A protein surface that mixes hydrocarbon with charge poses a double problem: a partner has to cover the nonpolar groups while leaving the polar ones either hydrated or suitably paired. The site considered here, on an isochorismatase-like domain-containing protein from Alphaproteobacteria, was of this kind, with leucine, methionine and phenylalanine lying among acidic and basic residues on its helices and loops.

Target sequence: MLIDANTSSLLVVDIQTKLNPVMFDPLRAPQGAAKLLLGADMMGVPALVTEQYSKGVGPTVDDLQDFMPSGSPLEKNSFSCLADEAFKTRFLDLGKRQAVICGIEAHICVLQTSLDLLAHGIHVFVVADATASRTVENHSAGIERIRHAGGQVVTVEMVLFEWLRHSNAPAFKDISRMIK

Starting sequence of the 70-residue minibinder: KRARVFVEDGELEARIFDDEGRELPIKEFLFVRRADNGHTYAYYLDEDGLTTRYRLTDEESLRTVEEFWR

A model of the two together, with the target as the first chain:
Amino acid sequence: MLIDANTSSLLVVDIQTKLNPVMFDPLRAPQGAAKLLLGADMMGVPALVTEQYSKGVGPTVDDLQDFMPSGSPLEKNSFSCLADEAFKTRFLDLGKRQAVICGIEAHICVLQTSLDLLAHGIHVFVVADATASRTVENHSAGIERIRHAGGQVVTVEMVLFEWLRHSNAPAFKDISRMIK
Amino acid sequence: KRARVFVEDGELEARIFDDEGRELPIKEFLFVRRADNGHTYAYYLDEDGLTTRYRLTDEESLRTVEEFWR
């Protein structure tokens, strides 16, 4: 199915100052998440940003602080976001049937959150070029496992254009400039 | 840091400055847009190519943007 701006939410998982620098490509998650958060704002898609144990792992990277949605970040100690009661309540209260998910690590928090979302009947769209792990092997295995479980593998550009649907959409010009 | 927005050749343009008033290099200015939170931002690619934004608070820049959007 296509991603729909009216029925989707954006989840940005654990892109934190002590975690992101050791990813195999530390630019992927921050750059992809910035574009997704900006696109979500333009298209009226609600977004949630999580932090894992920020006392030890640090806050969300500075690159994303200007894009932080109201009421974020949501702190957790569980790897799956849905295993945290505060997150689960906030997510379910959005009432969205589709979840676009990005962040780190693809094979841990992103994977476990994606599988829990699928088990709750949520359509999952994992953004491959806005996720990372410490190794390419773990990233590839994490993405493949989500796909095998019924998640859909997408890219930042796929998400943005599926939210837009038309070249005459109000945000088309601005979104196109952001990704050129 | 702060942003100044002006009109050049019929388009909006922006320059970014640090707290000492020195112009910061950017790779490319993108656009000005009012966000869902009601604030107006200048969006740009920083010199590392990261998409980012800065809130406009300068009265002259805000007036320029409002006039341009009319």

All structures and binding effects described here were predicted by computation, and none was measured. The binder faced the target mainly with its third, fourth and fifth strands. Each step made one substitution in the parent, meaning the best design up to that point.

After Arg53Ala, in the fifth strand, the binder showed a large predicted gain in affinity over the starting design. The arginine had lain against target Asp66 and Phe67 and donated a hydrogen bond to the Asp66 backbone; alanine kept only the Phe67 contact. The binder shifted, so that its Glu28 paired with target Arg177, its Phe31 reached target Leu38, and its Arg33 exchanged a salt bridge with target Asp174 for a hydrogen bond to the backbone of target Asp41. The long side chain had probably prevented a better overall fit. Ala53 was carried forward.

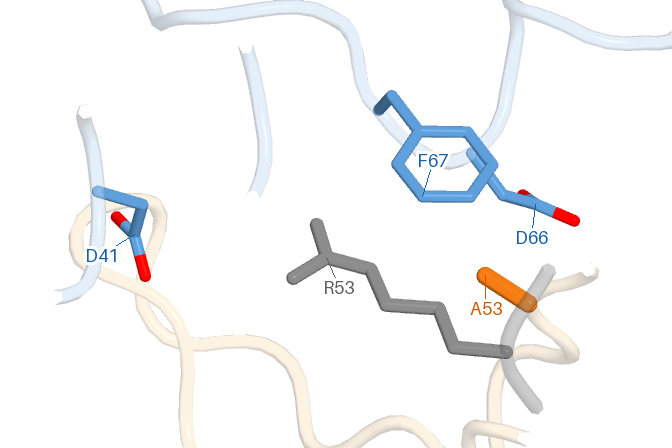
Arg53Ala with target Asp41, Asp66 and Phe67, showing the old side chain in gray, the new one in orange and target residues in blue. The close-ups each come from a single predicted structure, whose polar contacts are dashed; a bond that most other predictions lack is treated as absent in the text.

Modelled binding strength for the Leu50Arg variant seemed level with the parent. Either side chain at this fifth-strand position rested on target Gln31, and the added charge found no partner. A salt bridge between binder Glu28 and target Lys180 lapsed without evident cost. Leucine was retained.

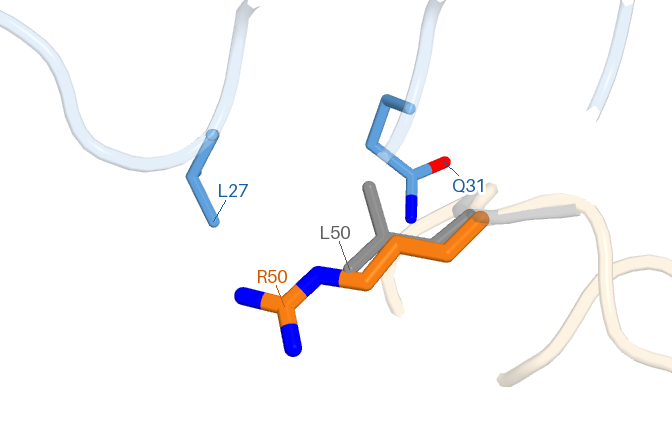
Leu50Arg beside target Leu27 and Gln31.

Phe31Tyr, in the third strand, weakened predicted binding. The ring still met target Leu38 and Met42 and gained a hydrogen bond to Asp41, but it left Asp174. Meanwhile, binder Phe29 and Leu30 lost their backbone hydrogen bonds to target Arg177. Accommodating the hydroxyl apparently disturbed the strand, and new salt bridges from binder Glu11 did not compensate. Phenylalanine stayed.

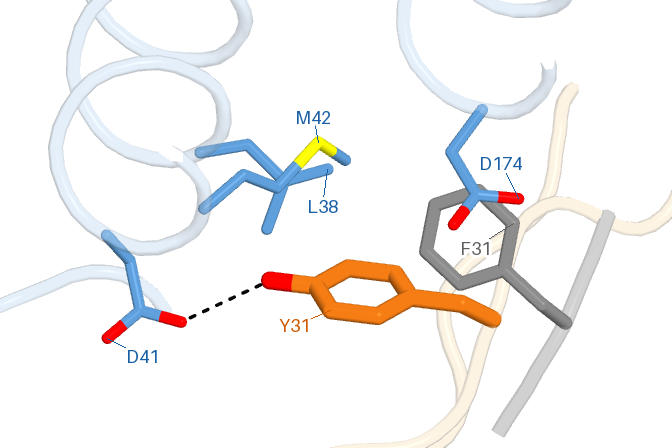
Phe31Tyr among target Leu38, Asp41, Met42 and Asp174.

The computed consequence of Arg33Leu was greatly weakened binding. In the parent, this third-strand arginine lay against target Asp41 and Met42, engaging both the carboxylate and the backbone of the aspartate. A leucine side chain can supply neither polar interaction, which may explain the loss, although the variant could not be placed reliably enough to examine its contacts. It was set aside.

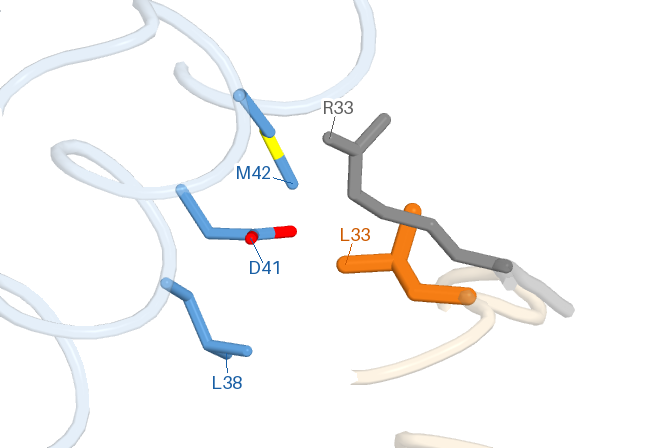
Arg33Leu with target Leu38, Asp41 and Met42.

After Leu50Ser, the binder was predicted to match the parent in affinity. Serine replaced packing against target Gln31 with a hydrogen bond. Nearby binder residues gained hydrogen bonds to target Gln31 and Lys35, while binder Thr51 lost its backbone bond to Gln31. Such bonds compete with water and may have yielded little net benefit. The parent was unchanged.

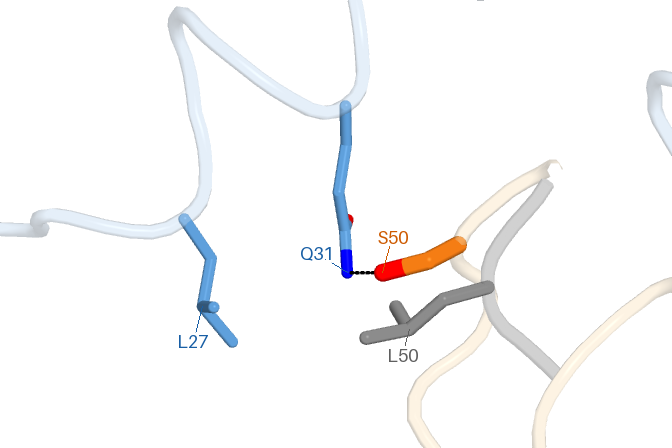
Leu50Ser beside target Leu27 and Gln31.

Predicted binding strength for the Thr51Leu variant was higher than for the parent. Threonine, in the fifth strand, had touched target Phe67 and Met178. Leucine preserved these contacts and the backbone hydrogen bond to target Gln31, and extended to Ala34, Lys35 and Leu38 on the target helix; binder Leu30 also gained contact with target Met178. The larger, nonpolar side chain presumably filled a hydrophobic space that threonine had only partly occupied. This variant became the parent.

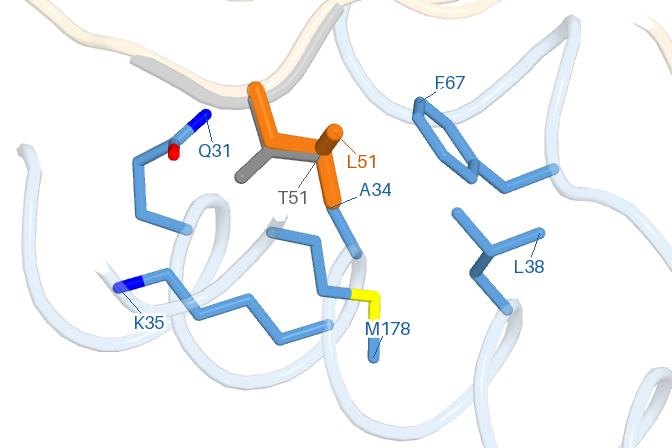
Thr51Leu among target Gln31, Ala34, Lys35, Leu38, Phe67 and Met178.

Thr52Val had no appreciable effect on computed binding. Both residues merely grazed target Phe67. Since side chains alternate between the faces of a strand, this one probably pointed away from the surface engaged by binder positions 51 and 53. Threonine was kept.

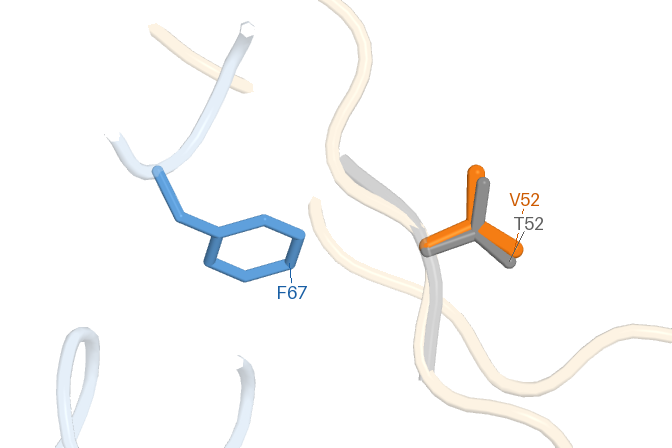
Thr52Val with target Phe67.

The predicted consequence of Leu50Arg, now in the parent carrying Leu51, was preserved binding. Arginine reached target Leu27 in addition to Gln31, which leucine had already touched, but the wider contact brought no evident advantage and the substitution was not adopted.

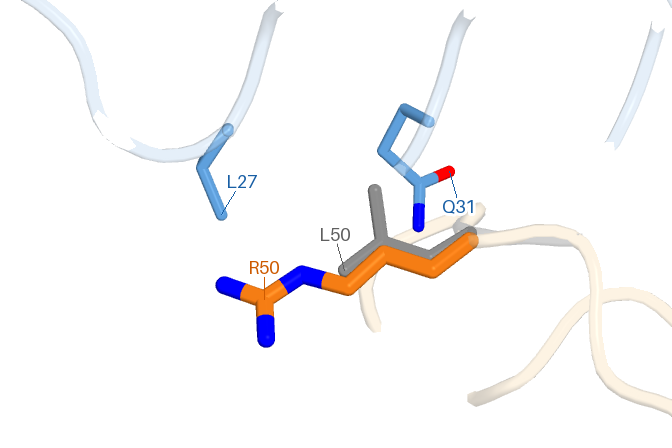
Leu50Arg with target Leu27 and Gln31.

After Thr52Met, expected affinity remained on a par with the parent. Despite its length and flexibility, methionine made only the same marginal contact with target Phe67 as threonine, which again stayed in place.

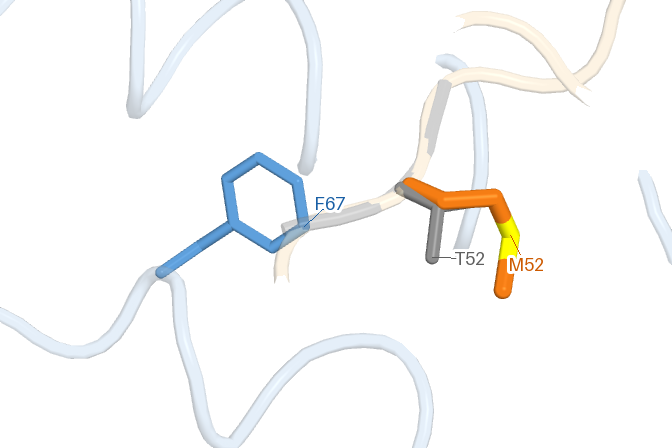
Thr52Met near target Phe67.

Binding strength for the Ala53Val variant was computed to be lower than for the parent. Valine touched target Asp66 as well as Phe67, but elsewhere binder Arg33 and Asp36 lost hydrogen bonds to target Asp41. Even a modest increase in bulk seemed enough to disturb another part of the interface, so alanine was retained.

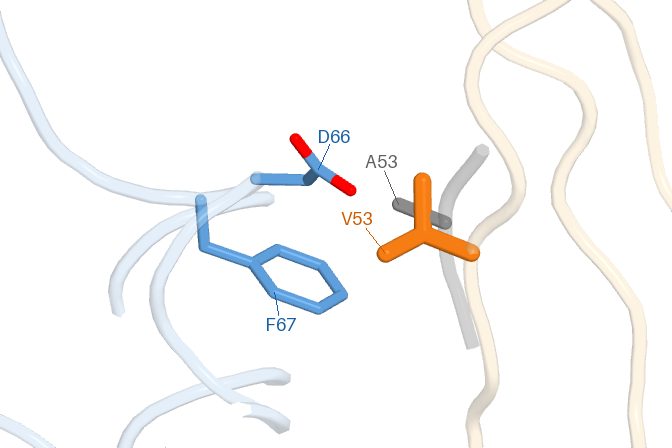
Ala53Val beside target Asp66 and Phe67.

Leu50Met left predicted binding essentially unchanged. Methionine leaned on target Gln31 as leucine had, and the loss of the backbone hydrogen bond between binder Leu51 and that glutamine carried no clear penalty. The parent stood.

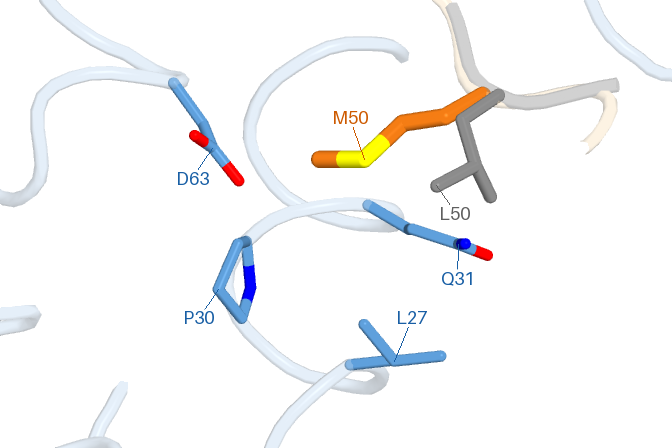
Leu50Met with target Leu27, Pro30, Gln31 and Asp63.

The modelled result of Leu30Ile, in the third strand, was preserved binding. The isomer maintained the backbone hydrogen bond to target Arg177 and the packing against Arg177 and Met178, and added Asp174. Binder Lys27 gained a hydrogen bond to the backbone of target Lys180, whereas binder Phe29 and Asp36 lost backbone bonds to the target. Gains and losses may have cancelled, and leucine was kept.

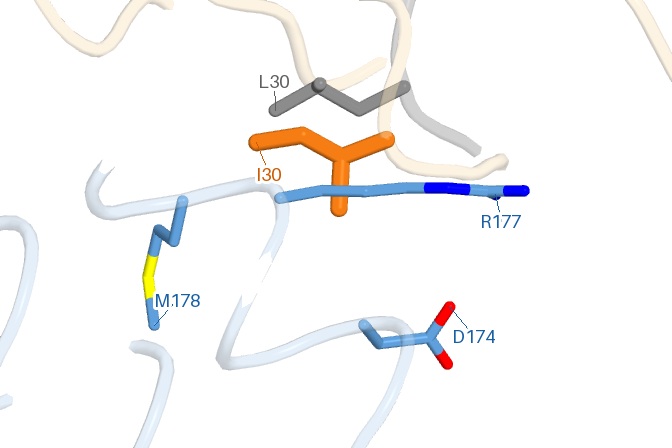
Leu30Ile with target Asp174, Arg177 and Met178.

After Ala53Arg, which restored the starting residue, the binder showed a loss in predicted affinity relative to the parent. Arginine recovered its hydrogen bond to the backbone of target Asp66 but gave up alanine's contact with Phe67. The binder moved, breaking the links from its Glu28 and Phe29 to target Arg177 and from its Arg33 to the backbone of target Asp41. As with valine, a local gain appeared to come at the expense of the wider fit. Ala53 remained.

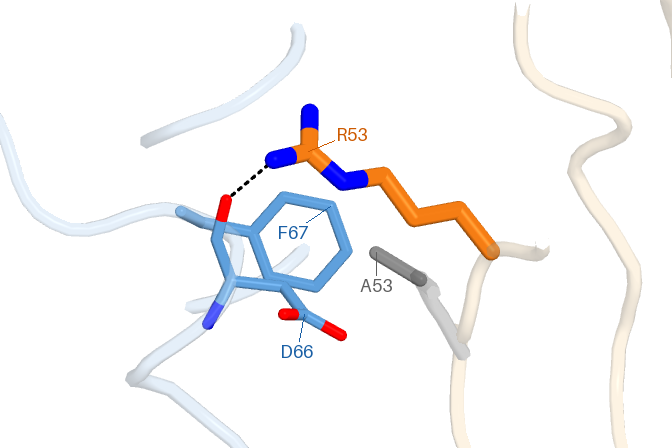
Ala53Arg beside target Asp66 and Phe67.

Computed binding strength for the Tyr54Val variant exceeded that of the parent. Both side chains, in the fifth strand, only brushed target Asp66, and the contacts did not explain the gain. Valine's preference for β-strands was one possible contribution. The substitution was carried forward.

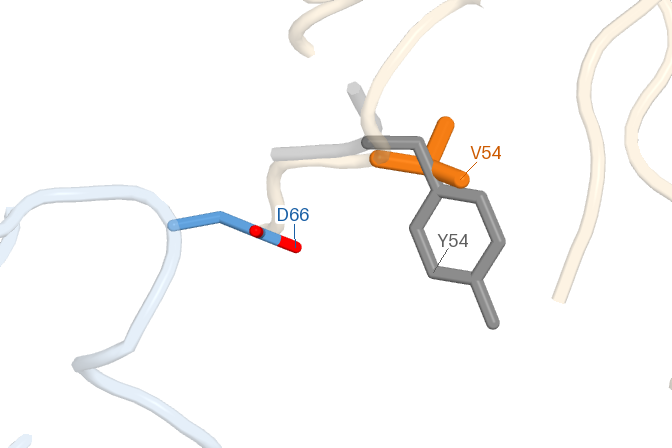
Tyr54Val with target Asp66.

Tyr41His, in the binder's fourth strand, made little difference to predicted binding. Histidine lay against target Asp66 as tyrosine had and added a hydrogen bond to it. Binder Asp36 bonded to target Ser70 and escaped the like charge of target Asp41, but binder Arg33 lost part of its hold on Asp41, perhaps offsetting these benefits. Tyrosine was retained.

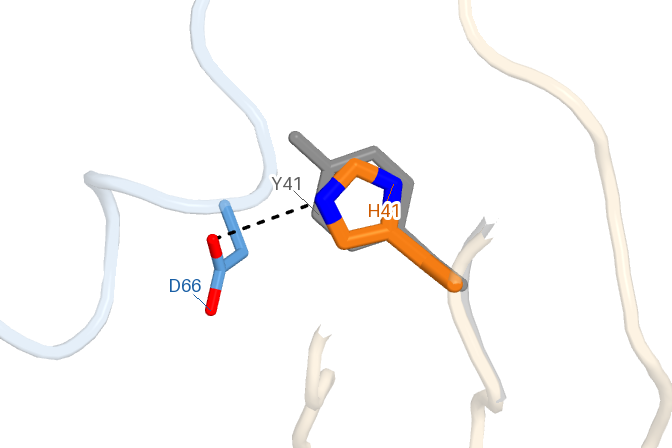
Binder substitution Tyr41His beside target Asp66.

The expected consequence of Glu28Trp was weakened binding. The third-strand glutamate had formed salt bridges with target Arg177 and Lys180, whereas tryptophan scarcely reached either. The neutral ring seemed to sacrifice charge complementarity without supplying packing in return, and it was not adopted.

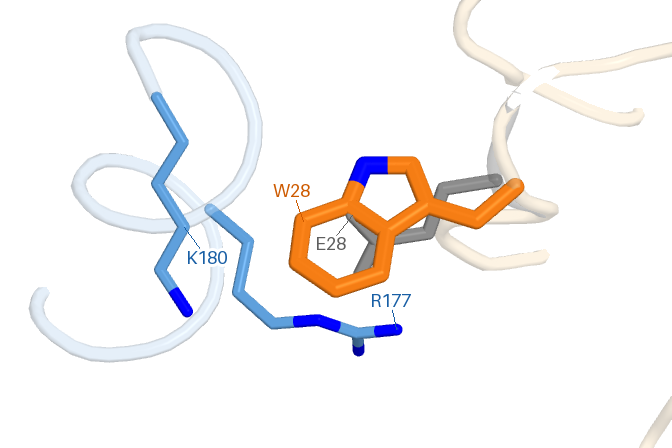
Glu28Trp with target Arg177 and Lys180.

The best design overall combined Arg53Ala, Thr51Leu and Tyr54Val, and was predicted, with a confidently modelled interface, to bind far better than the starting design.

Its sequence: KRARVFVEDGELEARIFDDEGRELPIKEFLFVRRADNGHTYAYYLDEDGLLTAVRLTDEESLRTVEEFWR

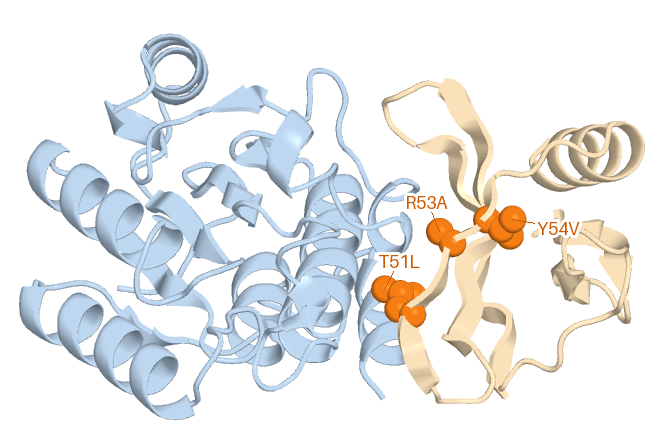
The whole final complex, with the target in pale blue, the binder in pale orange and side chains that differ from the start as orange spheres.

Against this target, the predictions favored a nonpolar center bordered by complementary charges. At the center, binder position 51 was best served by leucine, spanning target Ala34, Leu38, Phe67 and Met178, and position 31 by phenylalanine against target Leu38 and Met42, with the untested binder Tyr43 also covering Leu38 and Phe67. At the borders, the models favored an acidic residue at binder position 28 for target Arg177 and Lys180, arginine at 33 for target Asp41, and a backbone at 29 and 30 positioned to hydrogen-bond with target Arg177. They preferred a small side chain at binder position 53, next to target Phe67, and, for unclear reasons, valine over tyrosine at 54.

Binder positions 50 and 52 tolerated every replacement tried, as did 30 and 41 in one step each. The changes to avoid, by these predictions, were added bulk at 53, a ring hydroxyl at 31, and hydrophobic replacement of the charged residues at 28 or 33. An extra hydrogen bond was no guarantee of stronger predicted binding, particularly when existing contacts were lost alongside it.